# Tuning a nanobody against an anti-sigma factor antagonist

The target is an anti-sigma factor antagonist from Planctomycetota, possibly a single domain of it: MGPGASTALVEAVGDIDMQRSADFQRGLMEVLDRRPRQIVVDLSGVAYMDSSGVASLVKLLARVRREKIGLRLAGLTSRVRSVFEITRLDSVFDIFGSAQEALQP

The starting binder is a 115-residue nanobody: QVQLQESGGGLVQAGGSLRLSCAVSGIIFSEAIMYWYRQAPGKQRELVAIIINDIVKIYADSAKGRFTISRDNTKNTVYLQMDNLKPEDTAVYYCNAKDPDGSYWGQGTQVTVSS

Co-folded model of the target and the binder:
């Protein structure tokens, strides 16, 4: 499957805090440069995410909307899901229970 | 003089597994983004996976669920674990490193999956 016609799976592992958020954001931008039709971000390996990590996902959302790329989040752990619920971001993103569910058409 | 050396390819039956390695010298490995590509006969080279630091792994459709990219910064080595291999995975697999100064390619390792 060539670029622009494929789904890209981004697997994030470990805590996404202020020290790691720049690398996380760089990874998200790298996947955008590949111009996929859809991006699935698997967060099941992320036990903790602070405001800098959340900001990276919000920036990604703005970019995919402008470029008409699909975006799905998957596998939010309980602590990360709580952050999304408190900030009402759970209503802004398309969130799936697992990456396998998010990768289905 | 940047050198990338792939290893671990070979012949395997469908359903089997292989682990590819790519040893890197001549650059600051921890700063490099590492890629695996593959090229099947008569087809264009296609991306398989990317690893950015130890946090972010990106997989193409063909690899997700079956392949795992990883890196060991103490050995300057990137890996591709390939499970549940299929004949369509038959290709030459290449590692690629990208840093601020350039993009560097290995010579490739052949993977052949028999039915």

Residues are numbered sequentially along each chain, with no antibody numbering scheme. Every structure and binding effect here is computed, and none is measured.

The site combines a strand, running through target L9, E11 and V13, with a helical face that carries R20, D23, F24, G27, E30, V31 and R34. The nanobody's CDR2 pairs with the strand, backbone to backbone, and lays side chains against the helix. CDR1 and framework residues reach target E30 and R34.

## 1. What does Y35K do beside a glutamate?

Binder Y35, in CDR1, hydrogen-bonds to target E30. With lysine there, computed binding goes down. K35 forms a salt bridge with E30 but sits close to target R34, and binder D54 loses its salt bridge to R20. Repulsion from R34 may cancel the benefit of the new pair.

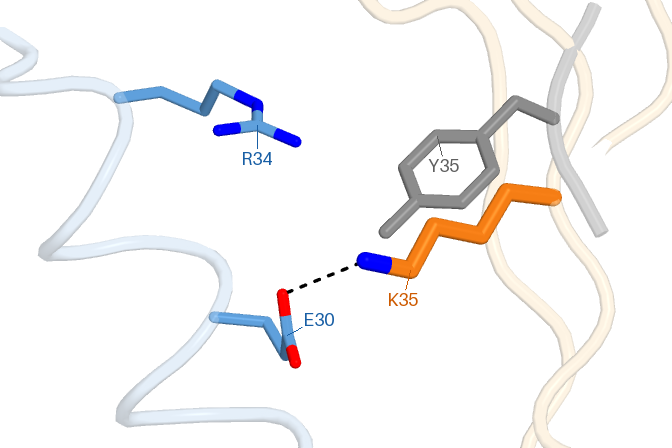
Y35K beside target E30 and R34, with the old side chain gray, the new one orange and target residues blue. In every panel, a dashed line is a polar contact in that particular model; the description keeps to bonds found in a majority of the models.

## 2. How does K57P affect the strand pairing?

Binder K57, in CDR2, shares a backbone hydrogen bond with target E11. The proline design falls far behind in the prediction and has no reliable pose. Proline lacks an amide hydrogen and restricts the backbone, both of which probably disrupt the pairing.

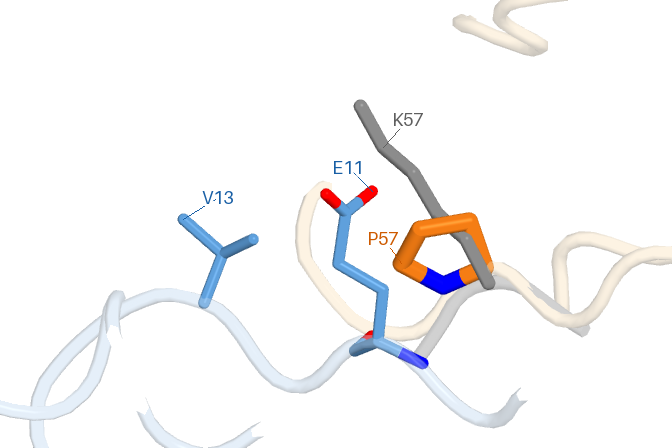
K57P laid onto the earlier pose, with target E11 and V13.

## 3. What happens with I58R?

In CDR2, binder I58 rests against target V10, G27 and V31, between strand and helix. Predicted binding is sharply reduced, and the model cannot place the nanobody with confidence. A long, charged side chain is likely a poor match for this nonpolar patch.

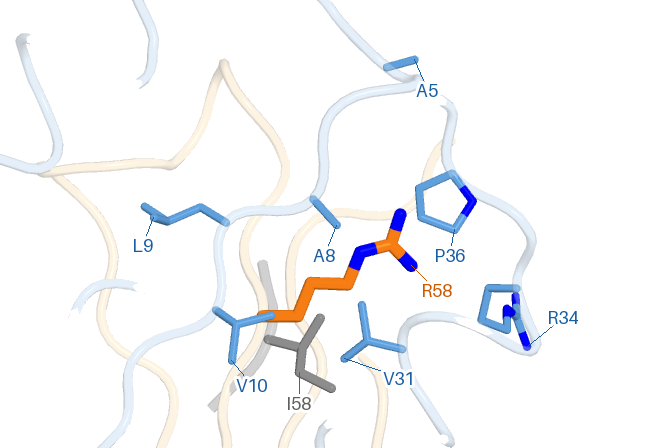
I58R among target residues including V10, V31 and R34.

## 4. What does N53Y change at the helix?

Binder N53, also in CDR2, hydrogen-bonds to target D23. Tyrosine underperforms badly in silico, leaving the pose uncertain. Its ring may be too large to keep the short polar link that asparagine makes.

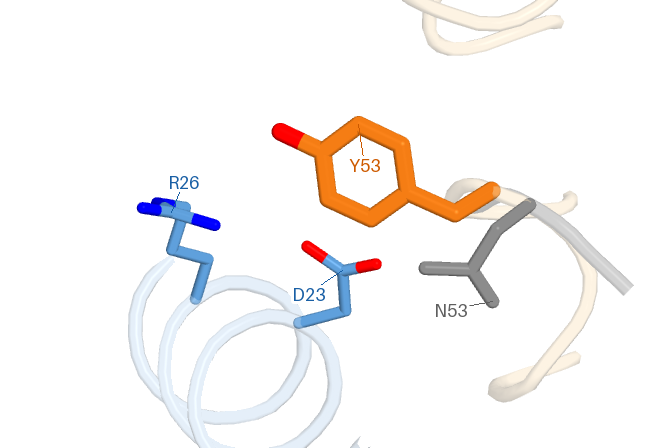
N53Y near target D23 and R26.

## 5. How does Y35W fare?

This replacement exchanges the binder tyrosine that bonds to target E30 for a larger aromatic. Computed binding drops steeply, and no dependable complex emerges. Tryptophan can donate a hydrogen bond, but its bulk and geometry may prevent it from standing in for the hydroxyl.

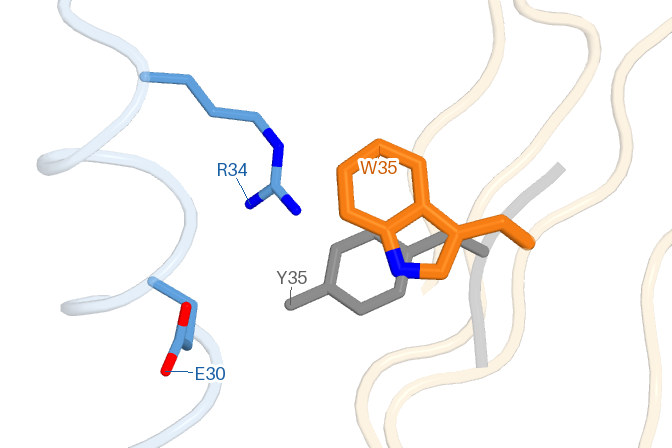
Y35W with target E30 and R34.

## 6. What follows from the charge reversal D54R?

Binder D54, in CDR2, forms a salt bridge with target R20. The design comes out behind in the prediction. R54 only grazes target V13, and the bridge is gone. Putting a positive charge near R20 plausibly adds to the cost.

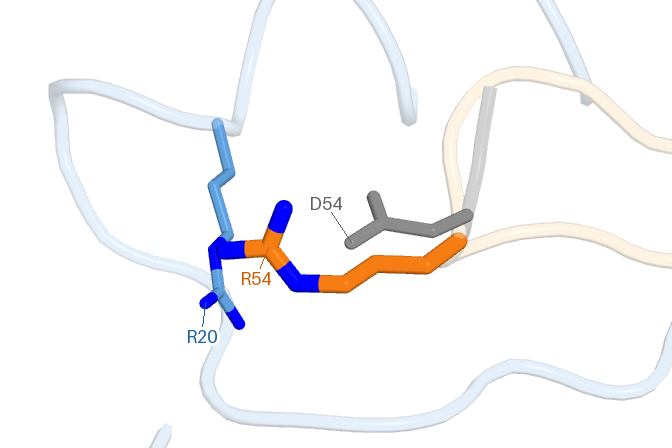
D54R and target R20.

## 7. What do I52L + Y59L do together?

Both sit in the binder's CDR2. I52 touches target G27, while Y59 bonds to the backbone of L9 and lies against L9 and E11. Predicted binding is greatly reduced, with no trustworthy pose. Altered branching at 52 or the missing ring at 59 could be responsible, and this design cannot separate them.

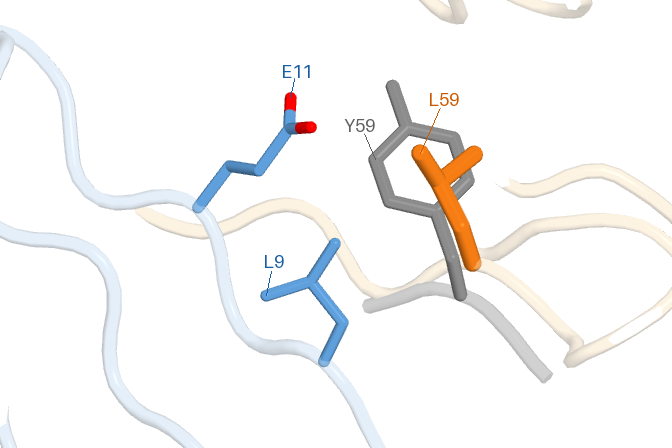
Y59L beside target L9 and E11.

## 8. What about Y59H on its own?

Here a smaller, more polar ring replaces the binder tyrosine that covers target L9 and E11. The design underperforms in silico. H59 keeps the backbone bond to L9 but loses the packing against both residues, suggesting that the side chain matters as well as the strand pairing.

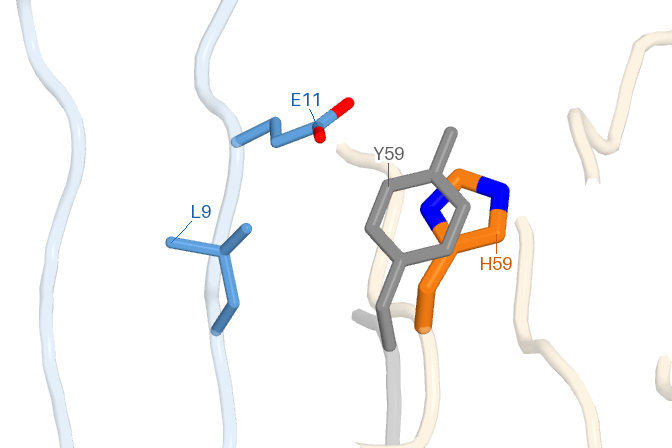
Y59H with target L9 and E11.

## 9. How does the nonpolar patch respond to I58F?

This replacement keeps binder position 58 hydrophobic where isoleucine meets target V10, G27 and V31. Computed binding goes down a long way, and the docking becomes unreliable. Hydrophobicity alone seems insufficient, perhaps because a rigid ring cannot fit between strand and helix.

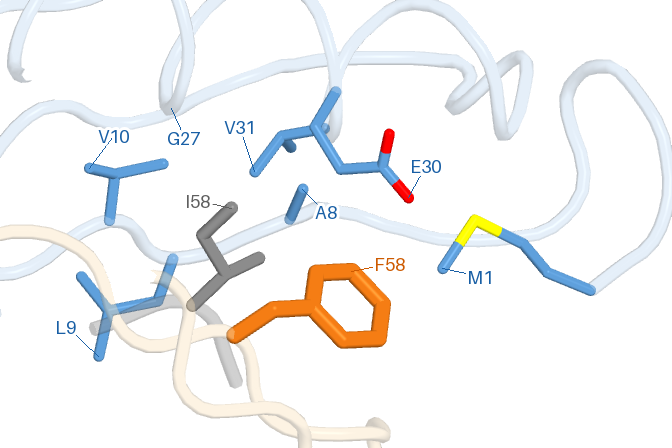
I58F amid target residues including V10, G27 and V31.

## 10. What difference does I55L make?

Binder I55, in CDR2, bonds to the backbone of target V13 and leans on R20. Predicted binding is greatly improved, and this design becomes the current lead. L55 keeps both contacts and also reaches D23 and F24, while binder I52 moves off G27. Leucine branches farther from the backbone, which may help it reach the helix in this setting.

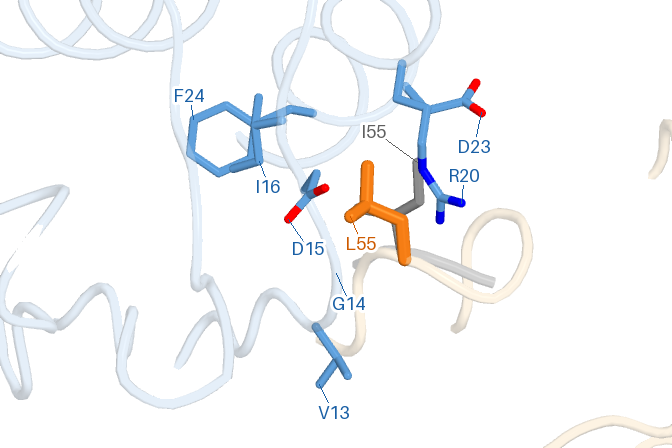
I55L with target V13, R20, D23 and F24.

## 11. How does Y35R compare with tyrosine?

In the current lead, binder Y35 both hydrogen-bonds to target E30 and packs against it. Arginine comes out behind in the prediction. Like lysine, it pairs with E30 while bringing positive charge near R34, so the same repulsion may apply. Binder Y59 also loses its packing on L9.

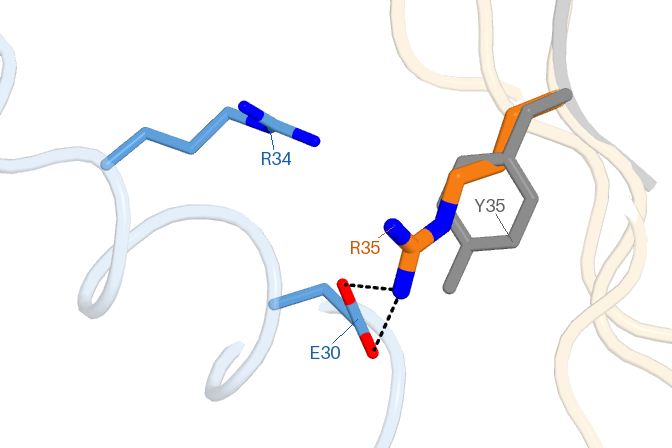
Y35R near target E30 and R34.

## 12. What does a polar group bring in I50Q?

Binder I50, in CDR2, makes only glancing contact with target E30 and R34. With glutamine, computed binding falls sharply. Q50 hydrogen-bonds to both, but binder Y35 stops packing on E30 and L55 on D23. The new bonds may not repay the lost packing and the cost of stripping water from an amide.

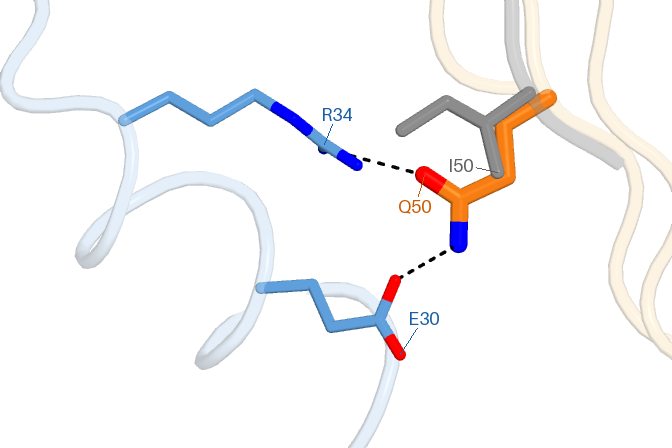
I50Q with target E30 and R34.

## 13. And the same replacement nearby, I52Q?

Binder I52 now rests on target D23 and R26. This design trails the current lead by a wide margin in silico. Q52 still touches R26 and hydrogen-bonds to the backbone of D23 and G27, but packing is lost between binder Y35 and E30, and binder D61 and S6. A longer, polar side chain may unsettle the fit against the helix.

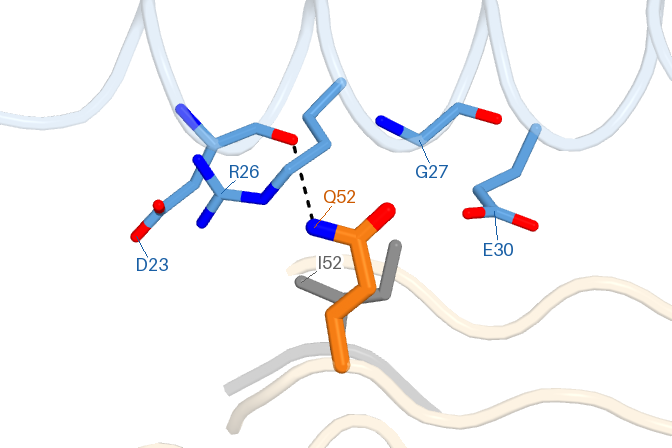
I52Q beside target D23, R26 and G27.

## 14. What comes of I52V?

Valine trims one carbon from the binder isoleucine that lies on target D23 and R26. The design outperforms in silico and becomes the current lead, carrying I55L + I52V. V52 holds the same contacts, and binder I33 in CDR1 now touches E30. The smaller side chain may let its neighbors settle closer.

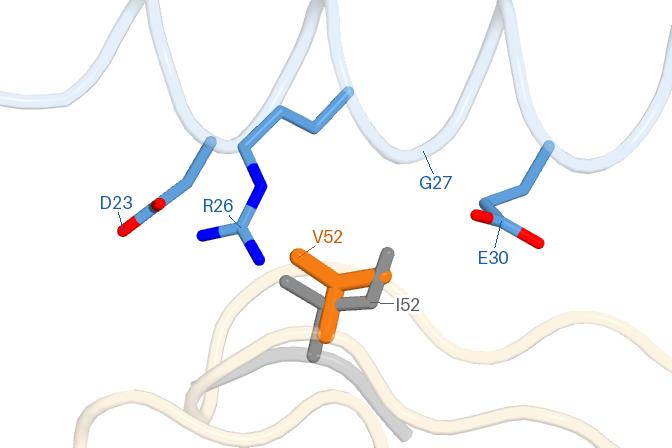
I52V with target D23, R26 and E30.

## 15. How does the pair Y35I + I58Y perform?

Binder Y35 bonds to target E30, and I58 covers V10, G27 and V31. Predicted binding is much reduced. I35 only brushes E30 and R34, while Y58 touches A8 and V31 instead of the full patch. Binder E31 and I50 gain helix contacts, but Y59 loses its backbone bond to L9 and its contact with E11, and D61 its bond to T7. The ring may pry the strands apart, though neither replacement can be blamed alone.

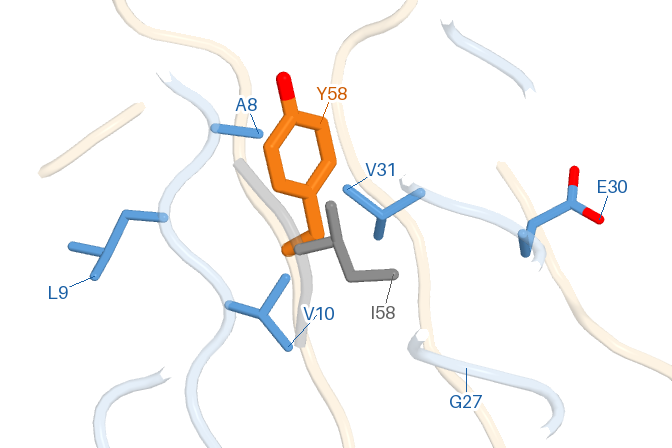
I58Y among target A8, V10, G27 and V31.

## 16. What does the reversal L55I show?

Binder L55 bonds to the backbone of target V13 and packs against R20, D23 and F24. With isoleucine restored, predicted binding is essentially unchanged, and the current lead keeps leucine. I55 retains V13 and R20 but gives up D23 and F24. Those contacts therefore cannot fully explain the earlier gain, and leucine's advantage may depend on the residue at 52.

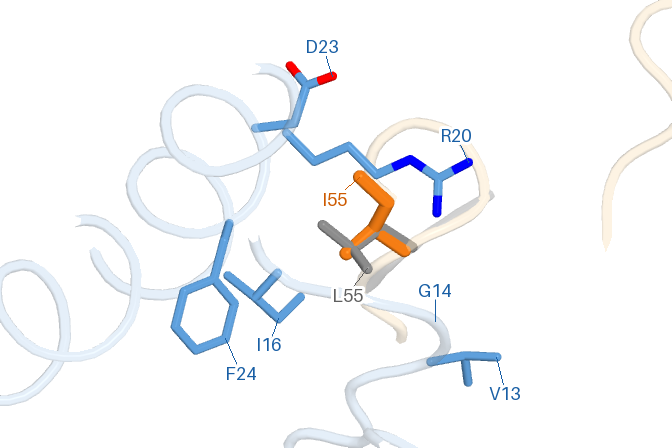
L55I with target V13, R20, D23 and F24.

## 17. What does an extra carbon do in V56I?

Binder V56, in CDR2, sits against target F24 and G27. Computed binding goes down. I56 keeps F24 and reaches A12 but leaves G27, and binder D61 stops packing on T7. The extra bulk on a side chain branched next to the backbone may shift the nanobody unfavorably.

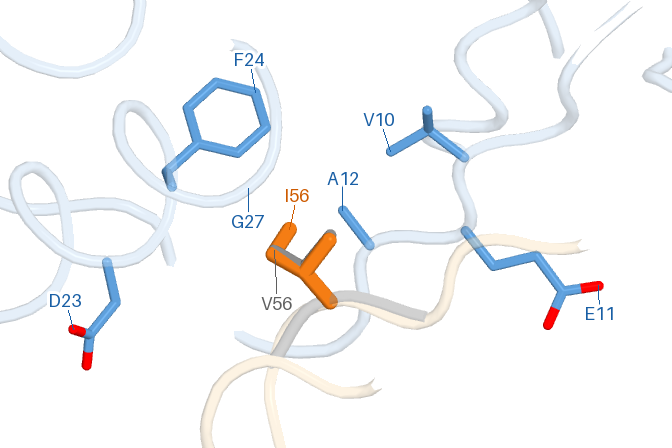
V56I beside target A12, F24 and G27.

## 18. Where does V56L + K57R land?

Binder V56 touches target F24 and G27, and K57 meets E11 through its backbone. The pair comes out ahead in the prediction and is kept. L56 adds A12 without giving up F24 or G27, and R57 adds a salt bridge to E11 alongside the backbone bond. Either could account for the gain. It comes despite binder N53 losing its packing on D23 and D54 its bridge to R20, so that bridge appears dispensable here.

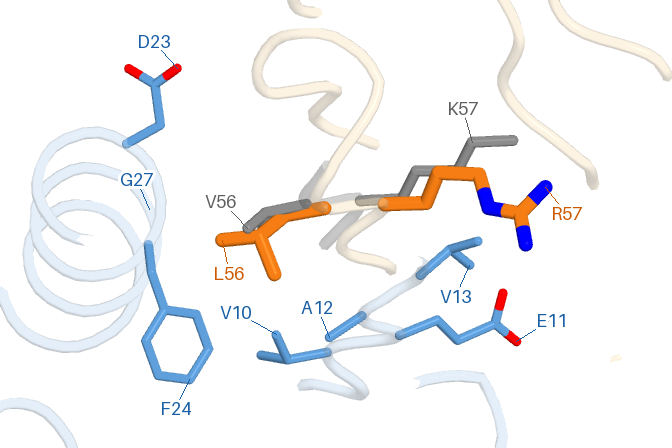
V56L + K57R with target E11, A12, F24 and G27.

## What this target wants from a binder

The best design carries I52V + I55L + V56L + K57R, all in CDR2: QVQLQESGGGLVQAGGSLRLSCAVSGIIFSEAIMYWYRQAPGKQRELVAIIVNDLLRIYADSAKGRFTISRDNTKNTVYLQMDNLKPEDTAVYYCNAKDPDGSYWGQGTQVTVSS

Its predicted binding is far better than the starting nanobody's, and its interface is modelled with confidence.

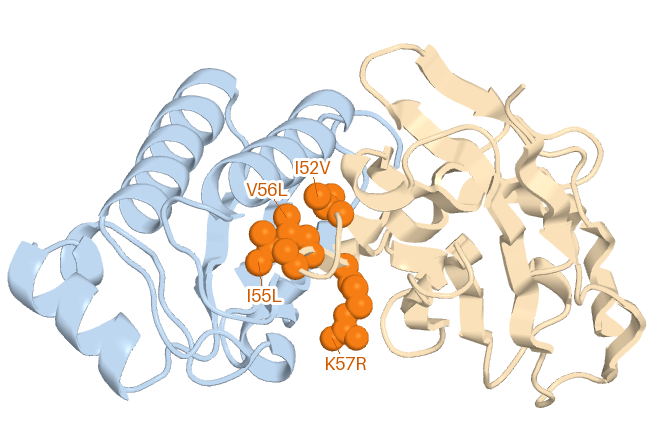
The final complex, with the target pale blue, the binder pale orange and the changed side chains as orange spheres.

The predictions favor an intact strand pairing, with binder 55, 57 and 59 bonded to the backbones of target V13, E11 and L9. Tyrosine suits 59, where it covers L9 and E11. Arginine at 57 can pair with E11, though it is tested only alongside L56.

Against the helix, they favor aliphatic side chains of the right shape: valine at binder 52, leucine or isoleucine at 55 once V52 is present, leucine at 56 with R57, and isoleucine at 58. The polar contacts to keep are binder N53 with target D23 and binder Y35 with target E30.

The predictions disfavor proline at 57, rings or arginine at 58, larger aromatics at 35 and 53, positive charges at 35 and 54 near the target's arginines, and glutamine at 50 or 52. On this surface, a new hydrogen bond or salt bridge often fails to make up for a disturbed fit.